Engineer: The target is interferon regulatory factor 7 from Durocryptodira, possibly just one domain of it, and the binder is a 91-residue minibinder.

Target sequence: LCHYRGSQKLRFACWLIKQINSKNYEGLRWVDKDHTQFRIPWKHTSRKDINPNDYKIFKAWAITSGKYNEKLKDLAKWKTNFRCALRSTNMFLMVQDNSKTSEDPHKVYKIISPSPDAVTAANALTTKSKDAGNTG

Starting binder sequence: SYLALVKKYLKKGKALLKMQKGLGKYMSKKMKKEFEKAEKEYDKFVKEFEKVKDNEDKLYKLALKLEIFIEEQEDALMDIEQAKAAAEAAQ

Structure prediction before any mutation:
Amino acid sequence: LCHYRGSQKLRFACWLIKQINSKNYEGLRWVDKDHTQFRIPWKHTSRKDINPNDYKIFKAWAITSGKYNEKLKDLAKWKTNFRCALRSTNMFLMVQDNSKTSEDPHKVYKIISPSPDAVTAANALTTKSKDAGNTG
Amino acid sequence: SYLALVKKYLKKGKALLKMQKGLGKYMSKKMKKEFEKAEKEYDKFVKEFEKVKDNEDKLYKLALKLEIFIEEQEDALMDIEQAKAAAEAAQ
């Protein structure tokens, strides 16, 4: 299901849902029984108490998306890239921003209904139906 | 050092505001109001920096505020860029 070809929006969305379900990322988890909302740890990189688990998911996307540079560990850029991916999908709505708190900084996102996404995908196909180079 | 980090963040914040201003014709009325608030907030950060630049604890607190501000301006810039893309697609 998460390996649909053609849409980079679906690639990020499928990847992220897989990471949430893996439970490999401390604090990255579903917050409701229906798996419609999830939380992402969002500790600011300037904090004195930042540790590897705080940015593990952002690093993982940088690696998966081919934007990881071993010579330049730029945590802020990894977070920016991750946030850009979240926003560009139009599949996730931020419903709480608790990232400014001193304890357990995080953001909560809601997965938006597939019906609007299906309409959006159909419209994109209609405008570029004869071009195999559709990205984005 | 937090002195170096705050200087880096002030430079990045200024660059983000300059990029938004360059896209001013794509801003809604609401976006323009938020941009003007961001400009005033940035000026307050510059003044705060001049007051606290010799105090490492206060520089740390300022760095945290600036990181939040930078994320907010990156999000604002993405919103304006989406508005630009929508306007160009409607042509």

What is the site like?

Analyst: It is rich in basic residues, spanning a target loop from W42 to K48, a helix bearing K79, R83 and R87, and nearby K100. The binder meets it mainly through helix 3. All structures and outcomes here are computed rather than measured, with each effect drawn from a comparison of predicted interfaces. Each round alters the best design so far, called the template.

Engineer: What does Y60N+E67R do in the first round?

Analyst: Predicted binding is much weaker. In binder helix 3, Y60 lies against target R47 and K48, while E67 hydrogen-bonds to target T45 and S46 and forms a salt bridge with K79. The variant cannot be placed reliably, so its contacts are unknown and either change could be responsible.

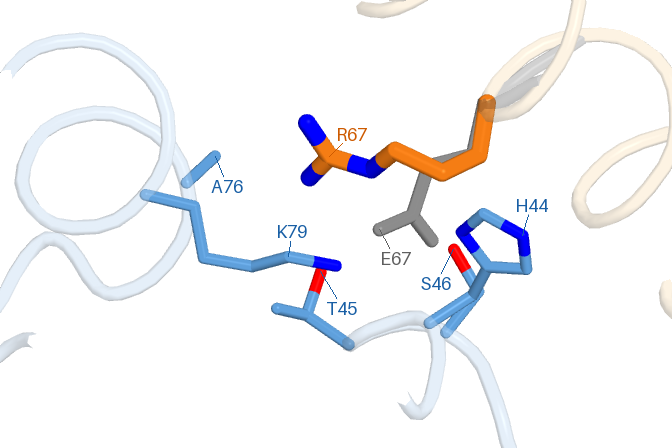
E67R overlaid on the template's pose near target H44, T45, S46 and K79, with the old side chain gray, the new one orange and target residues blue. Throughout, dashed lines are the polar contacts of just the one model drawn; the text counts only contacts that most of the models share.

Engineer: How about A63L+E71D?

Analyst: That design is predicted to bind more tightly and becomes the template. In helix 3, A63 only grazes target S46, whereas leucine rests against it. Binder D71 keeps the hydrogen bond to target W42 and trades a salt bridge with K79 for bridges with R83 and K107, though it sits near the target's acidic D97. Binder D75 also gains a bridge to K107. This round alone cannot divide the credit.

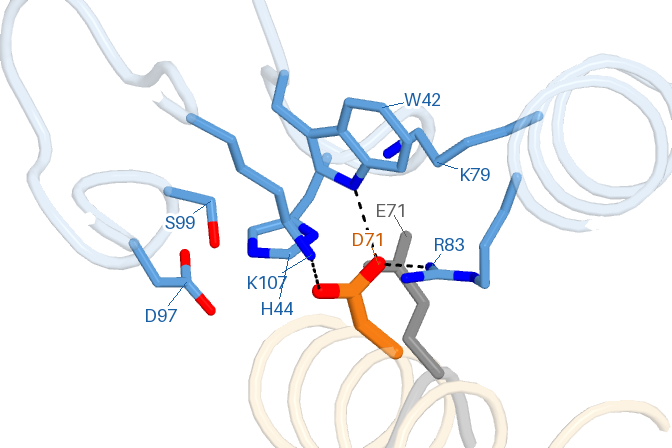
E71D among target W42, H44, K79, R83, D97 and K107.

Engineer: And D71E by itself?

Analyst: Computed binding is about level, so the template keeps D71. Glutamate also hydrogen-bonds to target W42, and it bridges to K79 and K107. Either acid seems to suit this basic patch, which points to A63L as the main source of the previous gain.

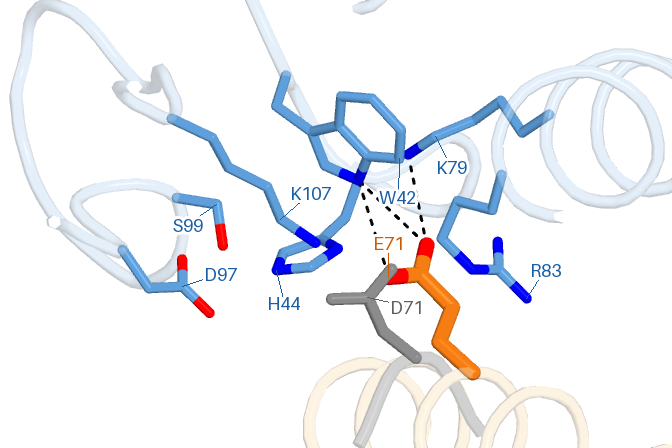
D71E beside target W42, K79, R83, D97 and K107.

Engineer: What happens with Y60Q+M78S?

Analyst: It comes out far behind in the prediction. Binder Q60 still touches target K48, but loses R47 and moves its hydrogen bond from the backbone of K48 to that of S46. Further along helix 3, S78 keeps target R87 but gives up methionine's contacts with C2 and C84, and binder D75 loses its bonds to R87. Smaller polar side chains probably cover these surfaces too thinly, though their separate costs are unknown.

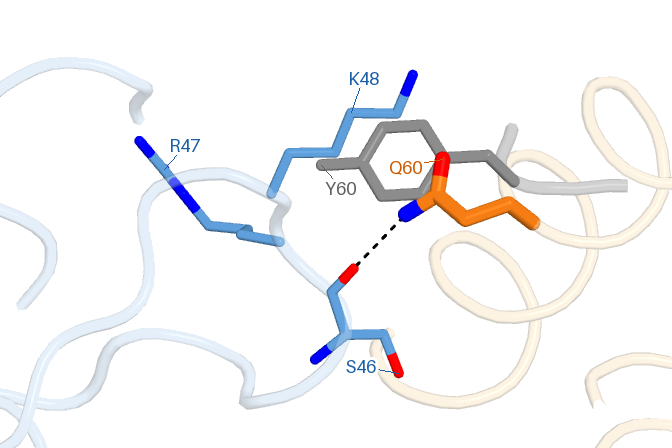
Y60Q with target S46, R47 and K48.

Engineer: Where does D71H+M78Y land?

Analyst: Computed binding goes down sharply, and no dependable pose emerges. Histidine removes the negative charge that pairs with target R83 and K107, and tyrosine puts a rigid ring where flexible methionine meets target C2, C84 and R87. Lost attraction, crowding or both could explain it.

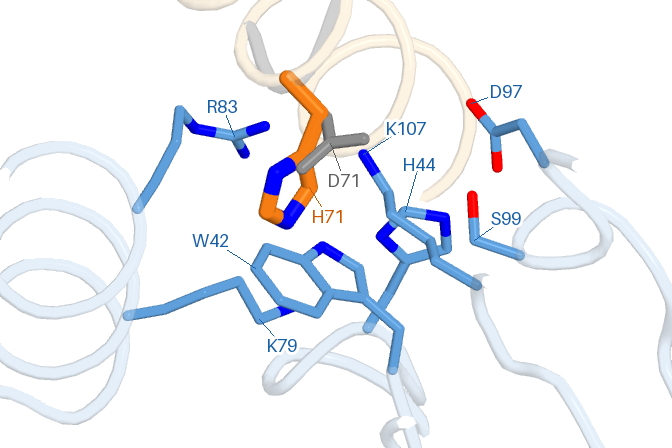
D71H overlaid on the template's pose, with target W42, R83, D97 and K107.

Engineer: What about E67M+D79Y?

Analyst: This pair is predicted to bind far more weakly, with its placement uncertain. Methionine cannot reproduce the polar bonds from binder E67 to target T45, S46 and K79. Tyrosine, later in helix 3, cannot keep the salt bridge from D79 to target R87. Both losses may contribute.

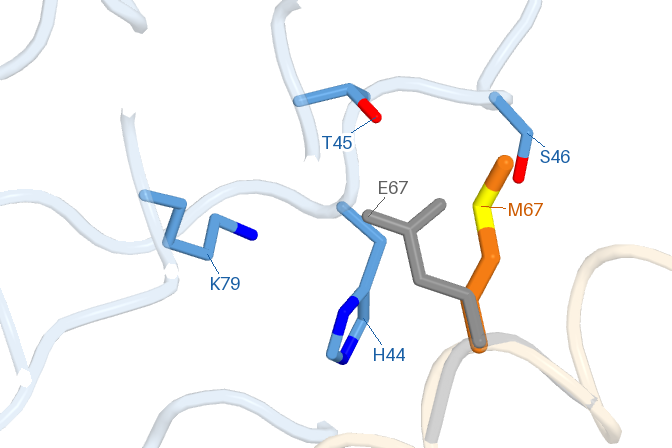
E67M set onto the template's pose beside target H44, T45, S46 and K79.

Engineer: How does Y9F+E67R fare?

Analyst: Predicted binding is far weaker, and the new contacts cannot be read with confidence. Binder Y9, in helix 1, only brushes target T45 and A76 in the template, so losing its hydroxyl looks mild. Reversing the charge next to target K79 is the likelier cause, though that is an inference.

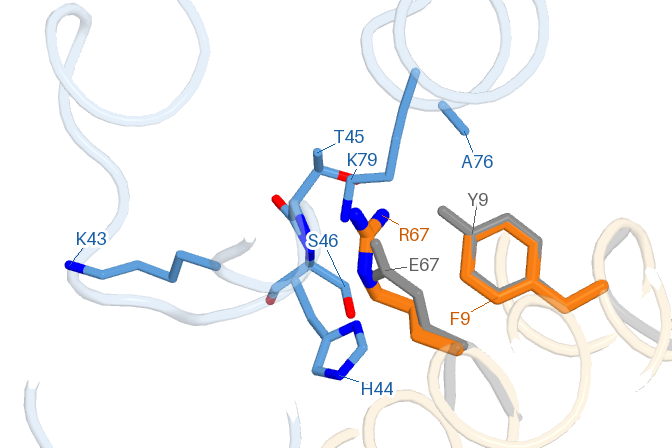
Y9F+E67R overlaid on the template's pose near target T45, S46, A76 and K79.

Engineer: And E67M+E74Q?

Analyst: Computed binding drops steeply, leaving no trustworthy pose. Binder E74, in helix 3, hydrogen-bonds to target T80 and pairs with R83. Glutamine could keep a hydrogen bond but has no charge, so together these changes neutralize acids facing target K79 and R83, which plausibly weakens the attraction.

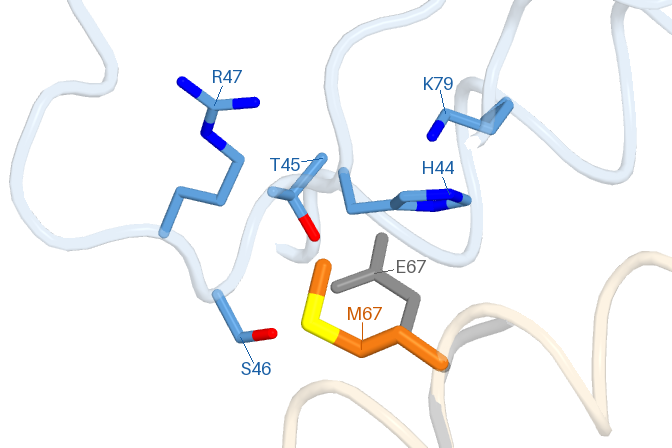
E67M placed on the template's pose among target H44, T45, S46, R47 and K79.

Engineer: What does I68S give?

Analyst: It comes out ahead in the prediction and is carried forward. Isoleucine at this helix 3 position sits against target H44 and K100. Serine keeps the K100 contact and hydrogen-bonds to H44, so a small polar group seems to suit these polar neighbors. Binder L64 also shifts from target S46 to H44, and binder E81 gains a hydrogen bond to the backbone of target L1.

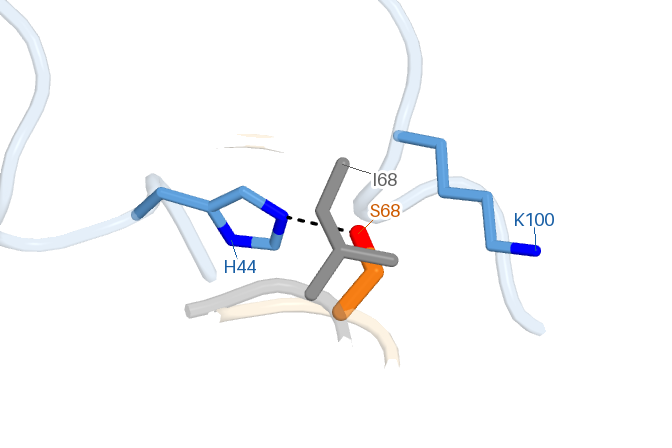
I68S with target H44 and K100.

Engineer: What is the effect of E72D?

Analyst: Predicted binding is essentially unchanged, and the template stays. The shorter acid in helix 3 preserves the salt bridge to target K100. It also comes near the like charge of target D97, at no evident net cost.

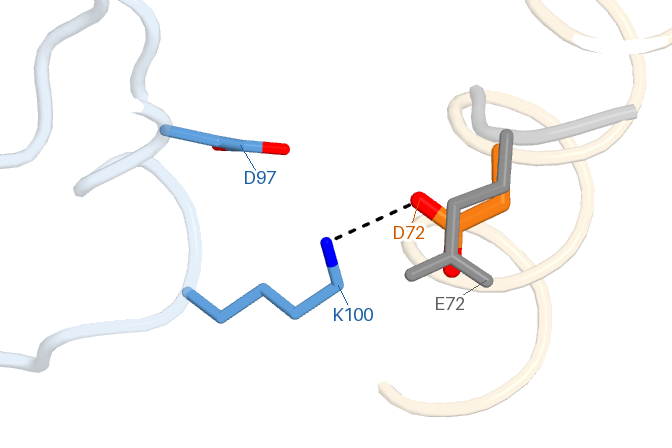
E72D next to target D97 and K100.

Engineer: How about K12R+E67H?

Analyst: The variant falls far behind in the prediction and has no well-defined position on the target. K12, in binder helix 1, makes only glancing contact with target T80, and arginine preserves its charge. Suspicion therefore falls on H67, which lacks glutamate's charge and shape for engaging the target loop and K79.

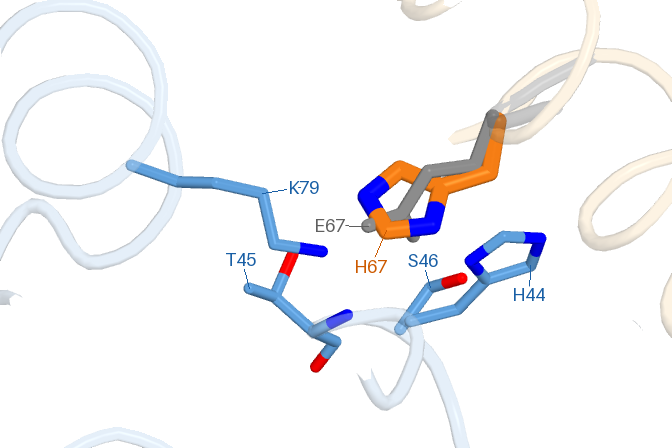
E67H superimposed on the template's pose, with target H44, T45, S46 and K79.

Engineer: What comes of E67R+Q82Y?

Analyst: It is predicted to bind much more weakly, without a reliable pose. Besides reversing the charge at binder position 67, it replaces Q82, which hydrogen-bonds from late in helix 3 to target N90 and the backbone of R87. The tyrosine's own effect cannot be separated out.

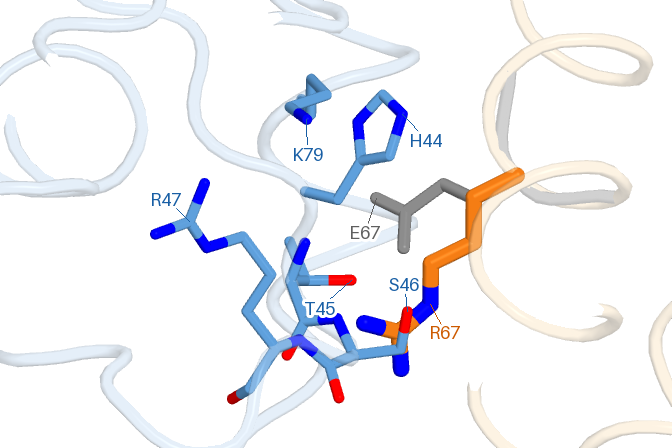
E67R overlaid on the template's pose by target H44, T45, S46, R47 and K79.

Engineer: And K14Y+L63A?

Analyst: Computed binding goes down. Binder position 14, in helix 1, makes no lasting target contact as lysine or tyrosine, while A63 hardly reaches the target S46 that leucine covers. Binder Y9 and L64 pick up contacts with S46, apparently without compensating. This fits a benefit from L63, although an indirect effect of K14Y remains possible.

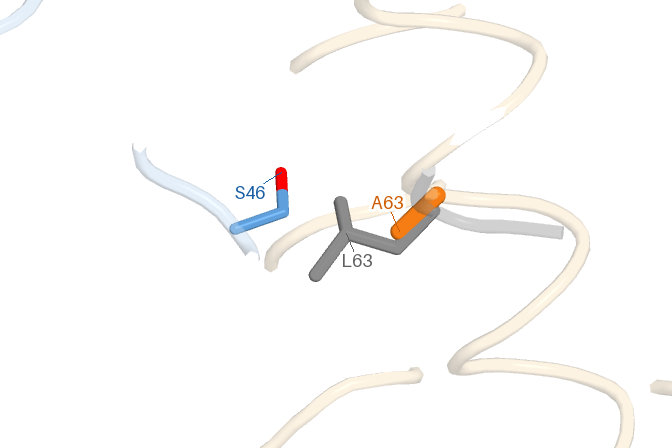
L63A beside target S46.

Engineer: What does E74R do alone?

Analyst: Predicted binding is weaker. Arginine still leans on target T80, but the hydrogen bond there and the salt bridge to R83 disappear. Binder D71 also loses its bridge to target K107. A positive side chain probably fits poorly beside R83 and unsettles the neighboring charge pairs.

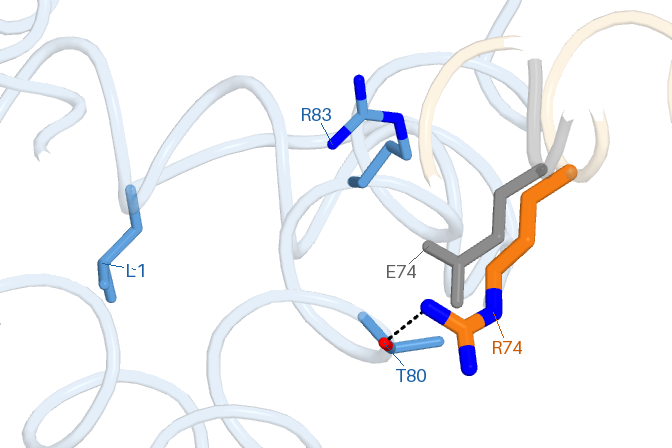
E74R with target L1, T80 and R83.

Engineer: How does D71F+E74F turn out?

Analyst: It comes out a long way behind in the prediction, with no credible placement. Both binder acids pair with target R83 in the template, and they hydrogen-bond to target W42 and T80, respectively. Phenylalanine offers neither charge nor comparable hydrogen bonding, so hydrophobic bulk seems a poor substitute for this pair.

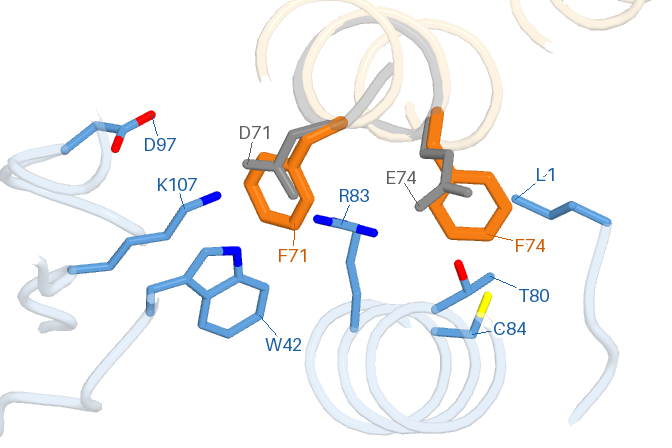
D71F+E74F overlaid on the template's pose among target W42, T80, R83 and K107.

Engineer: What about L77R?

Analyst: That design is predicted to bind more weakly. L77, in binder helix 3, rests on target L1, whereas arginine finds no stable partner. Nearby, binder E74 loses its hydrogen bond to target T80 and its bridge to R83. The cost may come from disturbing that neighbor as well as losing a hydrophobic contact.

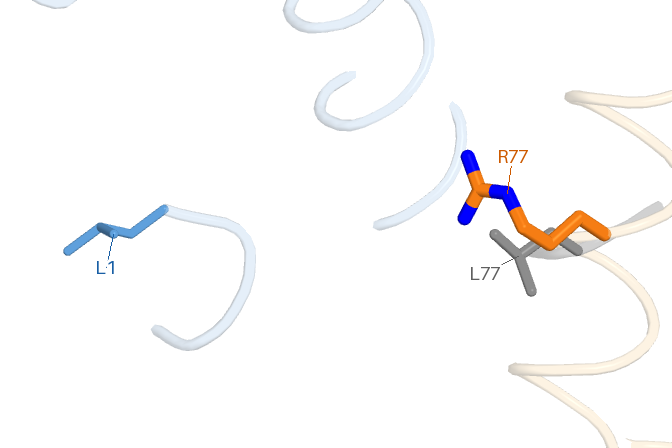
L77R near target L1.

Engineer: And E67R on its own?

Analyst: Computed binding goes far down. Glutamate's hydrogen bonds to the backbone and side chains of target T45 and S46 are gone, along with its bridge to K79. The binder adopts another pose, in which arginine merely skims target A76. This change is thus enough for a large loss here, and could account for the earlier pairs containing it.

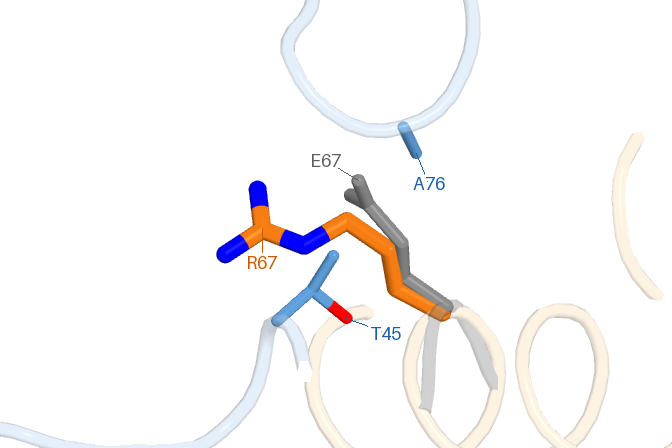
E67R with target T45 and A76, the template binder overlaid on the variant's pose.

Engineer: What happens with Y60Q+E67K?

Analyst: Predicted binding is much weaker, and the binder sits differently. Its Q60 has no consistent contact in place of tyrosine's hold on target R47 and K48, and its K67 scarcely meets target T45. Lysine probably shares arginine's charge mismatch, although losing the tyrosine may add to it.

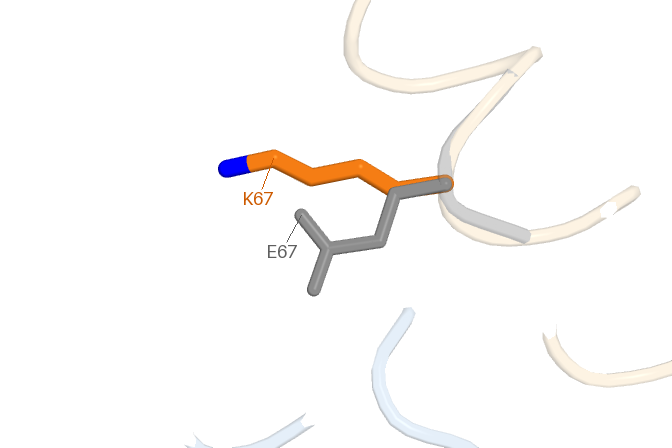
E67K, with the template binder overlaid on the variant's pose.

Engineer: How does L64M+E72D compare?

Analyst: Predicted binding is stronger, and both changes enter the template. In helix 3, M64 keeps leucine's contacts with target H44 and R47, adds S46 and makes a backbone hydrogen bond to H44. Binder S68 gains a backbone hydrogen bond to H44 too, while binder D72 retains the bridge to target K100. Since E72D alone makes little difference, L64M probably supplies the gain, perhaps because its flexible chain follows the loop more closely.

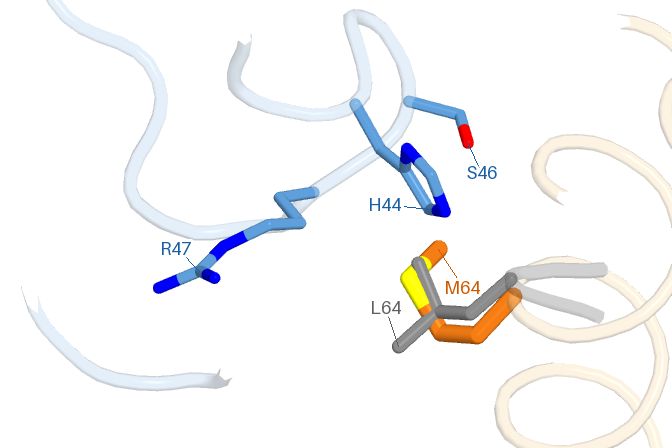
L64M against target H44, S46 and R47.

Engineer: Which design is best overall?

Analyst: The one carrying A63L+L64M+I68S+E71D+E72D. It is predicted to bind far more tightly than the start, and its interface is modelled with confidence.

Final sequence: SYLALVKKYLKKGKALLKMQKGLGKYMSKKMKKEFEKAEKEYDKFVKEFEKVKDNEDKLYKLLMKLESFIDDQEDALMDIEQAKAAAEAAQ

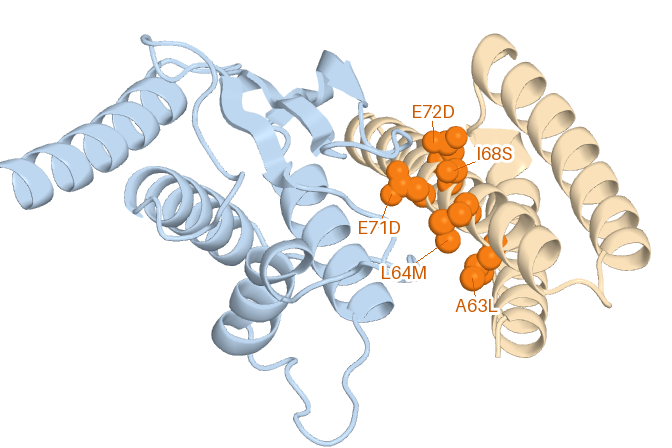
The whole final complex, with the target pale blue, the binder pale orange and side chains that differ from the start as orange spheres.

Engineer: So what does this target want from a binder?

Analyst: The predictions favor a helix that presents acids to the target's basic surface. The clearest case is binder E67, whose carboxylate engages target T45, S46 and K79. Every variant replacing it falls far behind, though only arginine is tried alone. Binder E74 is favored against target T80 and R83. Either glutamate or aspartate serves at binder position 71, by target W42 and K107, and at 72, by target K100. Binder D75 and D79 pair with target R87, but their individual worth is untested.

Around those acids, the predictions favor close cover of the target loop: leucine at binder position 63 against S46, methionine at 64 along H44, S46 and R47, and a small, polar serine at 68 bonding to H44. They also favor keeping hydrophobic binder L77 on target L1. Evidence from paired changes alone supports aromatic binder Y60 against target R47 and K48, and binder M78 against target C2 and R87. They disfavor arginine at binder positions 67, 74 and 77, combinations that strip charge from the central acids, and swapping both Y60 and M78 for smaller polar residues.